# Antibody variants against an EthD domain-containing protein

The starting design is an antibody Fv whose heavy chain (HC) and light chain (LC) sit against a largely helical surface of a bacterial EthD domain-containing protein.

Starting design: VH: QVQLVQSGAEVKKPGSSVKVSCKASGGTSSVIMSNWVRQAPGQGLEWMGGIIHILDLINYAQKFQGRVTITADKSTSTAYMELSSLRSEDTAVYYCARWEFGDDSVGDAFAVWGQGTTVTVSS VL: QSVLTQPPSASGTPGQRVTISCSGSSSNIGDNDVNWYQQLPGTAPKLLIYDNNERPSGVPDRFSGSKSGTSASLAISGLQSEDEADYYCAAYDTSLNAFVFGGGIKLTVL

Target: MIKVIAYYKNVEGKKFDIDYYLKKHLPFVQQICGESLKKISVDRGLFGNEPNSMPVYINVTHLYFENMDSFQSAMVPHFNKIFEDSPNFTDIEPVMQISEIIK

Here is the predicted structure of the unmutated complex.
């Protein structure tokens, strides 16, 4: 199983509309990917690793797929549409990574 | 308005490699995806592979797997396609096509095309 | 061999309506949207239709697309001499994880 991870850095002055993200954006992503998208996990940043520090990331989102082929089939033809929705909830450019789940 | 400018025509010997560049200029949008399509003389269009830039996710057509390498340099807005072990049947015009982040959504279609790069493989 | 099947040629006279077909399978046209490209002689392809039936800015409404099952059609009404070109259907194929094209159809305007 793999996951696609979007990291939204906590940057002073930038916005992240969590309500739009949860109610509009992620349901749109689920609709596009259908049954290929097995799970969505969304983390809100609480703290950094220093005492009383702000979180490094304001949001981290995990999208779970069975394998690379399933992810590519679901996402590649629609990636442009998904990415074009970003201004509706954020002006933060995410850092993205594809990871294999090993435990 | 985004424009794609490709590197110039090349004449290559069988067994060598060619690397074609595709530079995006103009417009205010980030490059989202780049695709490479070739057309042999008198033939149709053939997708070779593409890259989703933000993920560094690269797909190759099975026919070219092992001979094609697609890379990108985000700092220069340039994508590259390198085809190795060239044969005479690789003689074609090579196009880049890119999706740009912006107001015009065209789904998964290739909206913007480079001018093409002619590669001739002859002994 | 192209994954999508198009007839090799078609013809029409100015003012006529011409329909160009494209046949695929469940893994491409069945599952995914169809795009159409026009290629004039000696030029790069140009996007003509996307998402089965949508026209980009600058494409006249006499060009229309449709999709039914695993087949797609491009219709050109009010045919003009400048419509003489090669036309390609295209779609993503989920079983190949690749974009696939039709073989192209040469439209001649008589």
């Amino acid at each position: 199983m793999i996951k696609v991870i979007a990291y939204y850095k906590n940057v002073e002055g930038k916005k992240f509309d969590i309500d739009y993200y949860l109610k509009k954006h992620l349901p749109f992503v689920q609709q596009i990917c259908g049954e290929s998208l097995k799970k969505i996990s969304v983390d809100r940043g609480l703290f950094g690793n220093e005492p009383n520090s702000m979180p490094v990331y304001i949001n981290v989102t995990h999208l779970y797929f069975e394998n690379m082929d399933s992810f590519q089939s679901a996402m590649v033809p629609h990636f442009n549409k998904i990415f074009e929705d970003s201004p509706n909830f954020t002006d933060i450019e995410p850092v993205m990574q594809i990871s294999e789940i090993i435990k | 308005q985004v424009q794609l400018v490709q590197s110039g025509a090349e004449v290559k010997k069988p067994g060598s490699s060619v690397k074609v560049s595709c530079k995006a200029s103009g417009g205010t949008s980030s490059v989202i995806m780049s695709n490479w399509v070739r057309q042999a003389p008198g033939q149709g269009l053939e997708w070779m592979g593409g890259i989703i830039h933000i993920l560094d996710l690269i797909n190759y057509a099975q026919k070219f797997q092992g001979r094609v390498t697609i890379t990108a340099d985000k700092s220069t807005s340039t994508a590259y396609m390198e085809l190795s072990s060239l044969r005479s049947e690789d003689t074609a015009v090579y196009y880049c096509a890119r999706w740009e982040f912006g107001d015009d959504s065209v789904g998964d279609a290739f909206a913007v095309w480079g001018q093409g790069t002619t590669v001739t493989v002859s002994s | 061999q192209s994954v999508l099947t198009q007839p090799p040629s078609a013809s029409g006279t100015p003012g006529q309506r011409v329909t160009i077909s494209c046949s695929g399978s469940s893994s491409n046209i069945g599952d995914n949207d169809v795009n159409w490209y026009q290629q004039l002689p000696g030029t790069a392809p140009k996007l003509l239709i996307y998402d089965n039936n949508e026209r980009p800015s600058g494409v006249p409404d006499r060009f229309s697309g449709s999709k039914s099952g695993t087949s797609a059609s491009l219709a050109i009404s009010g045919l003009q001499s400048e419509d003489e070109a090669d036309y390609y259907c295209a779609a993503y194929d989920t079983s190949l994880n690749a974009f696939v094209f039709g073989g192209g159809i040469k439209l001649t305007v008589l």

Numbering runs sequentially along each chain. In CDR-H2, HC I52, I54, L55 and L57 cover a hydrophobic patch that includes target F71, V76, F79, F83, M96 and I98. CDR-H3 reaches from target P77 to P87, while LC D33 and D51 form salt bridges with target K81.

Every structure and outcome here is computed, not measured in a laboratory. Each variant is built from and compared with the incumbent, the best design so far.

## 1. HC S105K

What happens when lysine replaces this CDR-H3 serine?

Prediction: The modelled interface improves, and the variant becomes the incumbent. Serine hydrogen-bonds to target E84, whereas lysine packs against it, and HC D108 gains contacts with target H78 and K81. A positive charge near the glutamate may help, although no salt bridge appears between them.

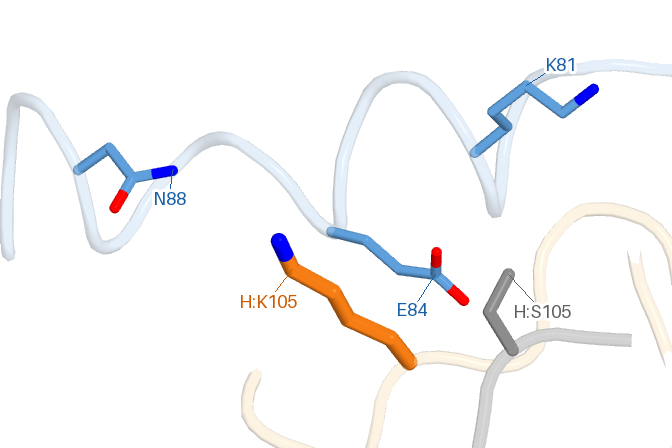
HC S105K with target K81, E84 and N88, showing the old side chain in gray, the new in orange and target residues in blue. These views use one predicted model apiece and draw its polar contacts as dashes; a bond that most other predictions lack is treated as absent in the text.

## 2. HC V106H

Does histidine at the next position make a difference?

Prediction: Computed affinity is about the same, so valine stays. Both residues hydrogen-bond to target E84 through their backbone, which probably makes the side chain less important.

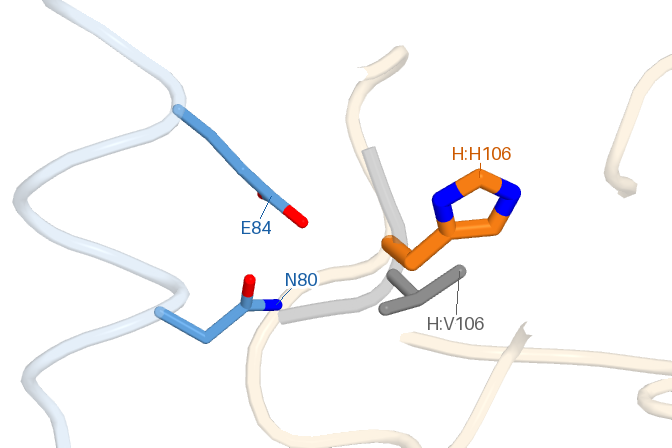
HC V106H beside target N80 and E84.

## 3. HC S30T

What does an extra methyl group do here in CDR-H1?

Prediction: Modelled binding is essentially unchanged, and the incumbent stands. Threonine keeps serine's hydrogen bond to target E93 and adds packing against it, without evident benefit.

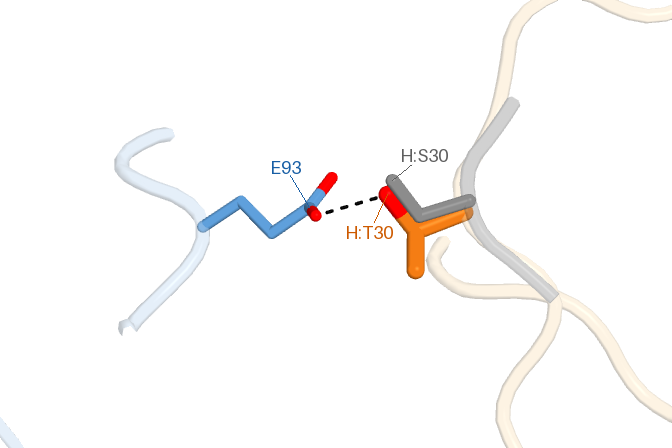
HC S30T beside target E93.

## 4. HC I32F

How does an aromatic ring fare further along CDR-H1?

Prediction: The modelled interface is about as good, and isoleucine is kept. Phenylalanine gives up the contact with target F83, but HC V31 picks it up, and HC S29 and S30 gain hydrogen bonds to target E93. These neighbours may compensate.

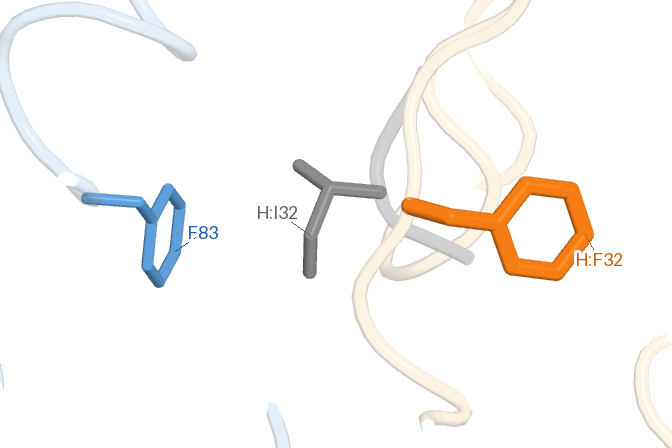
HC I32F with target F83.

## 5. HC D108I

What follows when a CDR-H3 aspartate becomes hydrophobic?

Prediction: The change is predicted to weaken binding and is dropped. Aspartate packs against and hydrogen-bonds to target H78 and forms a salt bridge with target K81. Isoleucine makes no lasting contact, and new LC contacts apparently cannot replace those polar interactions.

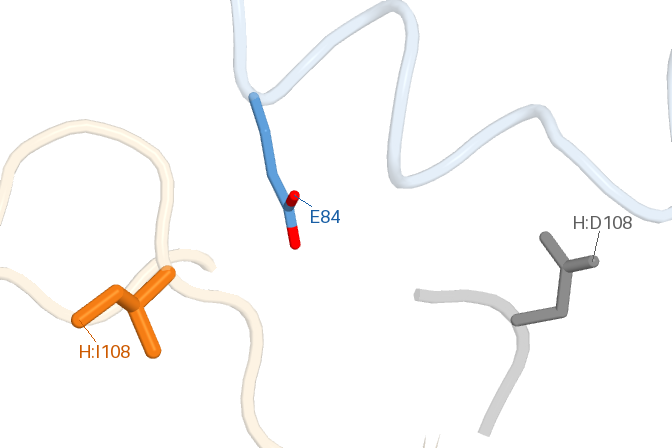
HC D108I with target E84, the old binder overlaid on the new pose.

## 6. HC F101Q

How does glutamine compare with phenylalanine in CDR-H3?

Prediction: Predicted binding is stronger, making this the incumbent. Ring packing against target F83 and S86 gives way to a hydrogen bond with the F83 backbone. HC N59 and LC Y92 also gain hydrogen bonds to target Q72, so the benefit may be spread across the interface.

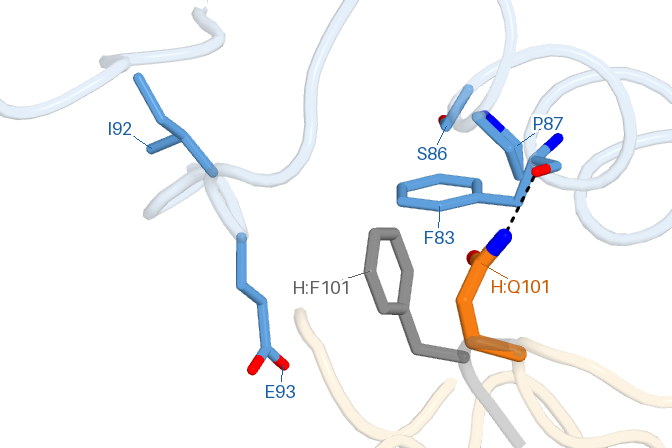
HC F101Q among target F83, S86, P87, I92 and E93.

## 7. HC S30R, L57F and Q101L

What comes of changing all three HC CDRs together?

Prediction: Predicted affinity is higher, and all three changes carry forward. Where HC L57 touches target F71, phenylalanine also reaches target M68, Q72, V76 and I98. HC L101 trades glutamine's hydrogen bond for packing against target P87. HC R30, like serine, only grazes target E93, and it brushes D91 too. Fuller coverage of the hydrophobic patch is a plausible cause, but no change is tested alone.

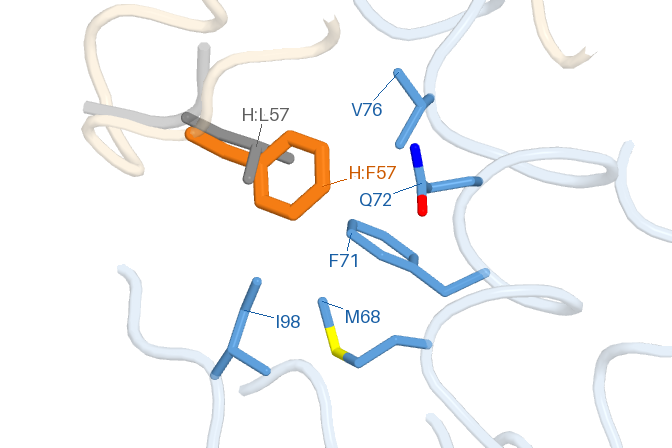
HC L57F with target M68, F71, Q72, V76 and I98.

## 8. HC I54W

What is the effect of tryptophan at this CDR-H2 position?

Prediction: The modelled interface deteriorates sharply, so isoleucine remains. Tryptophan retains the contacts with target F83, P94 and M96 and adds packing and a hydrogen bond at target E93. However, HC I32, HC F57 and LC Y92 lose their contacts with target F83, I98 and S73, respectively. The bulky ring may disturb the surrounding fit.

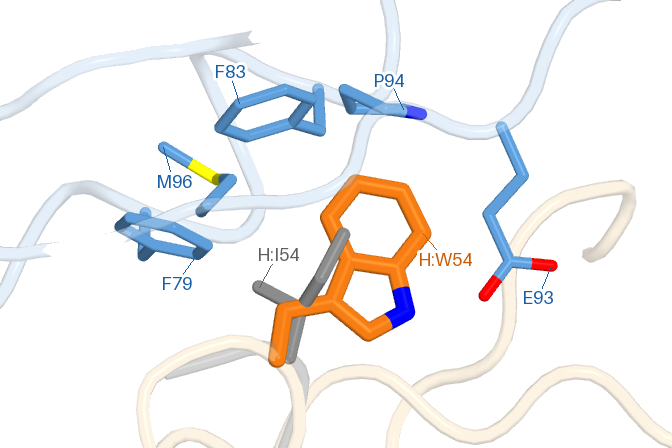
HC I54W among target F79, F83, E93, P94 and M96.

## 9. HC L55S, K105S and D108F

How do two serines and a phenylalanine fare together?

Prediction: Predicted binding is far weaker, and the incumbent holds. The variant cannot be placed reliably on the target. It removes the leucine that covers target F79, M96, Q97 and I98, the lysine beside target E84, and the aspartate that engages target H78 and K81. Any of these losses could contribute.

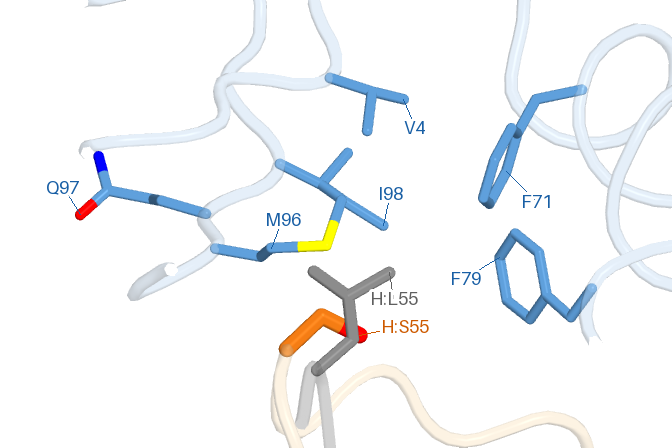
HC L55S with target V4, F71, F79, M96, Q97 and I98.

## 10. LC F99E

What does a negative charge do in place of this CDR-L3 ring?

Prediction: The change is predicted to impair binding and is not kept. Phenylalanine rests on target P77, while glutamate finds no stable partner. HC D108 also rearranges its contacts, losing its hydrogen bond to target H78. Proline's nonpolar ring probably suits an aromatic neighbour better than a carboxylate.

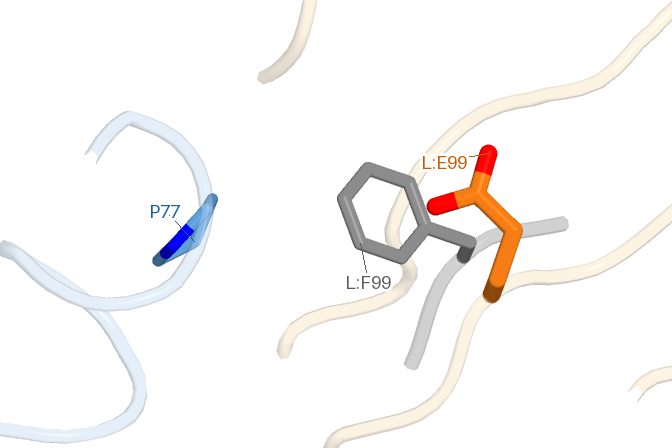
LC F99E beside target P77.

## 11. HC I32P

How does CDR-H1 respond to proline?

Prediction: Predicted affinity is much lower, leaving the incumbent in place. Isoleucine touches target F79 and F83, but proline reaches only F83, and HC M33 loses target F79 and N80. Since phenylalanine is tolerated here in an earlier incumbent, proline's backbone constraint is a likelier cause than lost side-chain contact alone.

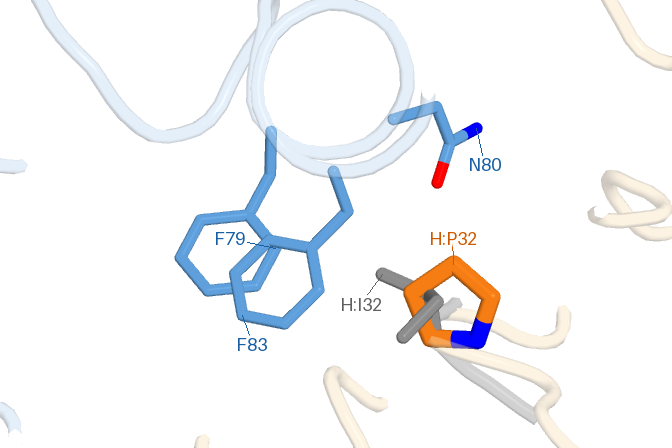
HC I32P with target F79, N80 and F83.

## 12. HC D108T

What if this aspartate becomes a small, neutral polar residue?

Prediction: Threonine is predicted to weaken binding greatly, so aspartate stays. It lies against target P77 and H78 but lacks the hydrogen bond to H78 and the salt bridge to K81. Together with HC D108I, this suggests that the carboxylate itself matters.

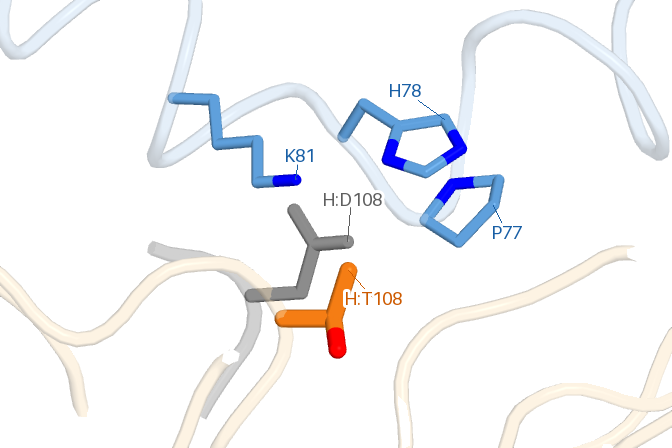
HC D108T beside target P77, H78 and K81.

## 13. HC F57Y, N59L and L101Q

What results from redistributing polar groups across CDR-H2 and CDR-H3?

Prediction: The modelled interface deteriorates, and the variant is set aside. HC Y57 keeps most of phenylalanine's packing and hydrogen-bonds to target Q72, while HC L59 replaces asparagine's bond to Q72 with packing. HC Q101 leaves target P87 for F83, and HC M33 and W99 lose some packing. The contacts single out no cause, and glutamine at HC 101 is favored over phenylalanine in variant 6.

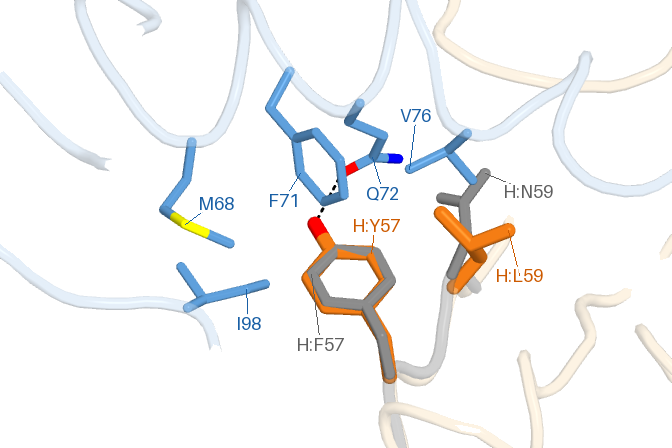
HC F57Y and N59L with target M68, F71, Q72, V76 and I98.

## 14. HC M33L, HC L55G and LC D33K

How does a charge reversal combine with changes at two hydrophobic positions?

Prediction: The set is predicted to impair binding severely and is discarded. No dependable binding arrangement emerges. In the incumbent, HC M33 touches target F79 and N80, HC L55 lies on the hydrophobic patch, and LC D33 pairs with target K81. Glycine may leave a gap and lysine may repel K81, but the three effects cannot be separated.

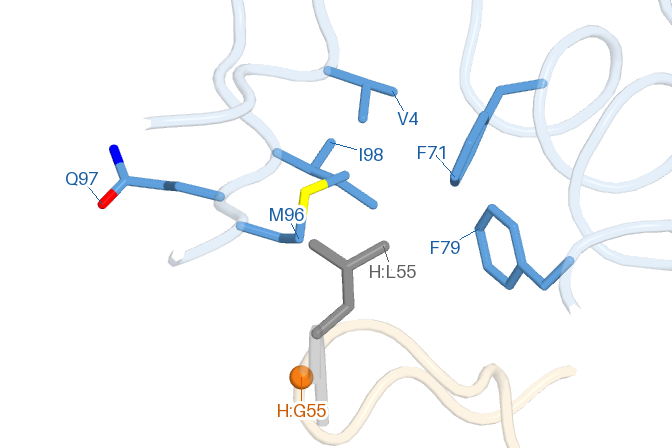
HC L55G with target V4, F71, F79, M96, Q97 and I98.

## 15. HC I54F, HC F57V and LC N97S

What happens when the CDR-H2 ring changes position and a CDR-L3 residue shortens?

Prediction: Predicted binding is much weaker, and the incumbent is retained. HC F54 gains target F79 but loses P94, and HC V57 no longer reaches target M68 or I98. LC S97 swaps packing against target Q72 and S73 for a hydrogen bond to S73. HC L55 also loses target Q97 and I98, so thinner hydrophobic coverage may outweigh the new hydrogen bonds here and nearby.

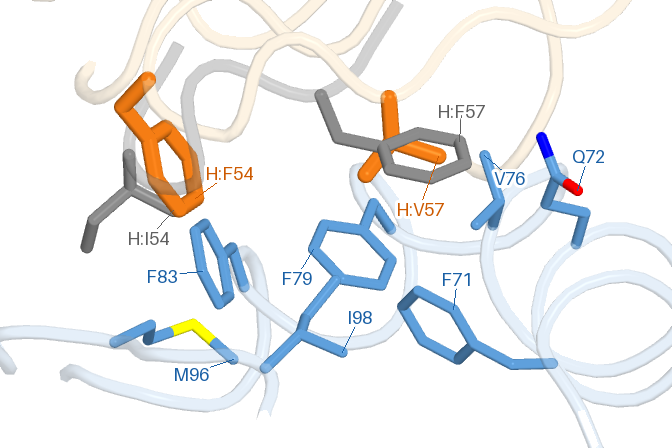
HC F57V and I54F among target F71, Q72, V76, F79, F83, M96 and I98.

## What this target wants from a binder

The best design is variant 7, with far stronger predicted binding than the start and a confidently modelled interface. It differs from the start by HC S30R, L57F, F101L and S105K.

Final design: VH: QVQLVQSGAEVKKPGSSVKVSCKASGGTSRVIMSNWVRQAPGQGLEWMGGIIHILDFINYAQKFQGRVTITADKSTSTAYMELSSLRSEDTAVYYCARWELGDDKVGDAFAVWGQGTTVTVSS VL: QSVLTQPPSASGTPGQRVTISCSGSSSNIGDNDVNWYQQLPGTAPKLLIYDNNERPSGVPDRFSGSKSGTSASLAISGLQSEDEADYYCAAYDTSLNAFVFGGGIKLTVL

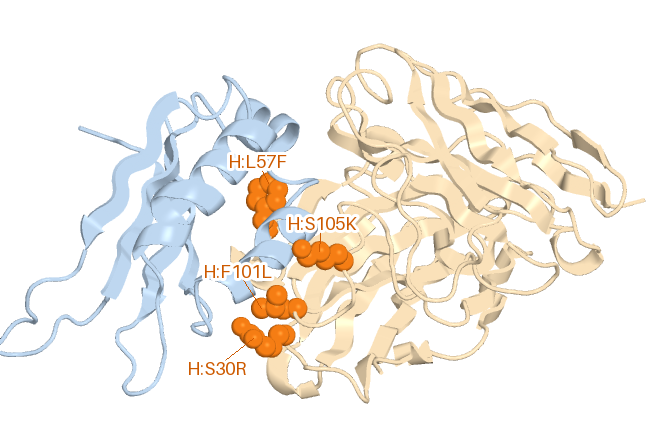
The whole final complex, with the target in pale blue, the binder in pale orange and side chains that differ from the start as orange spheres.

The predictions favor close hydrophobic coverage of target F71, V76, F79, F83, M96 and I98. Aliphatic residues at HC 52, 54 and 55 and phenylalanine at HC 57 provide it, although HC 52 is never varied and HC 55 and 57 change only in combinations. A nonpolar ring at LC 99 suits target P77.

Around that patch, they favor complementary charge: aspartate at HC 108 facing target H78 and K81, with LC D33 and D51 also pairing with K81, and lysine at HC 105 beside target E84. Glutamine and leucine at HC 101 each appear in an improved design, and HC 30 and 106 tolerate the changes tried.

They disfavor removing the HC 108 carboxylate, as well as tryptophan at HC 54, proline at HC 32, glutamate at LC 99 and combinations that shrink HC 55 or 57. Extra contacts at one position are no guarantee of stronger predicted binding when the surrounding fit suffers.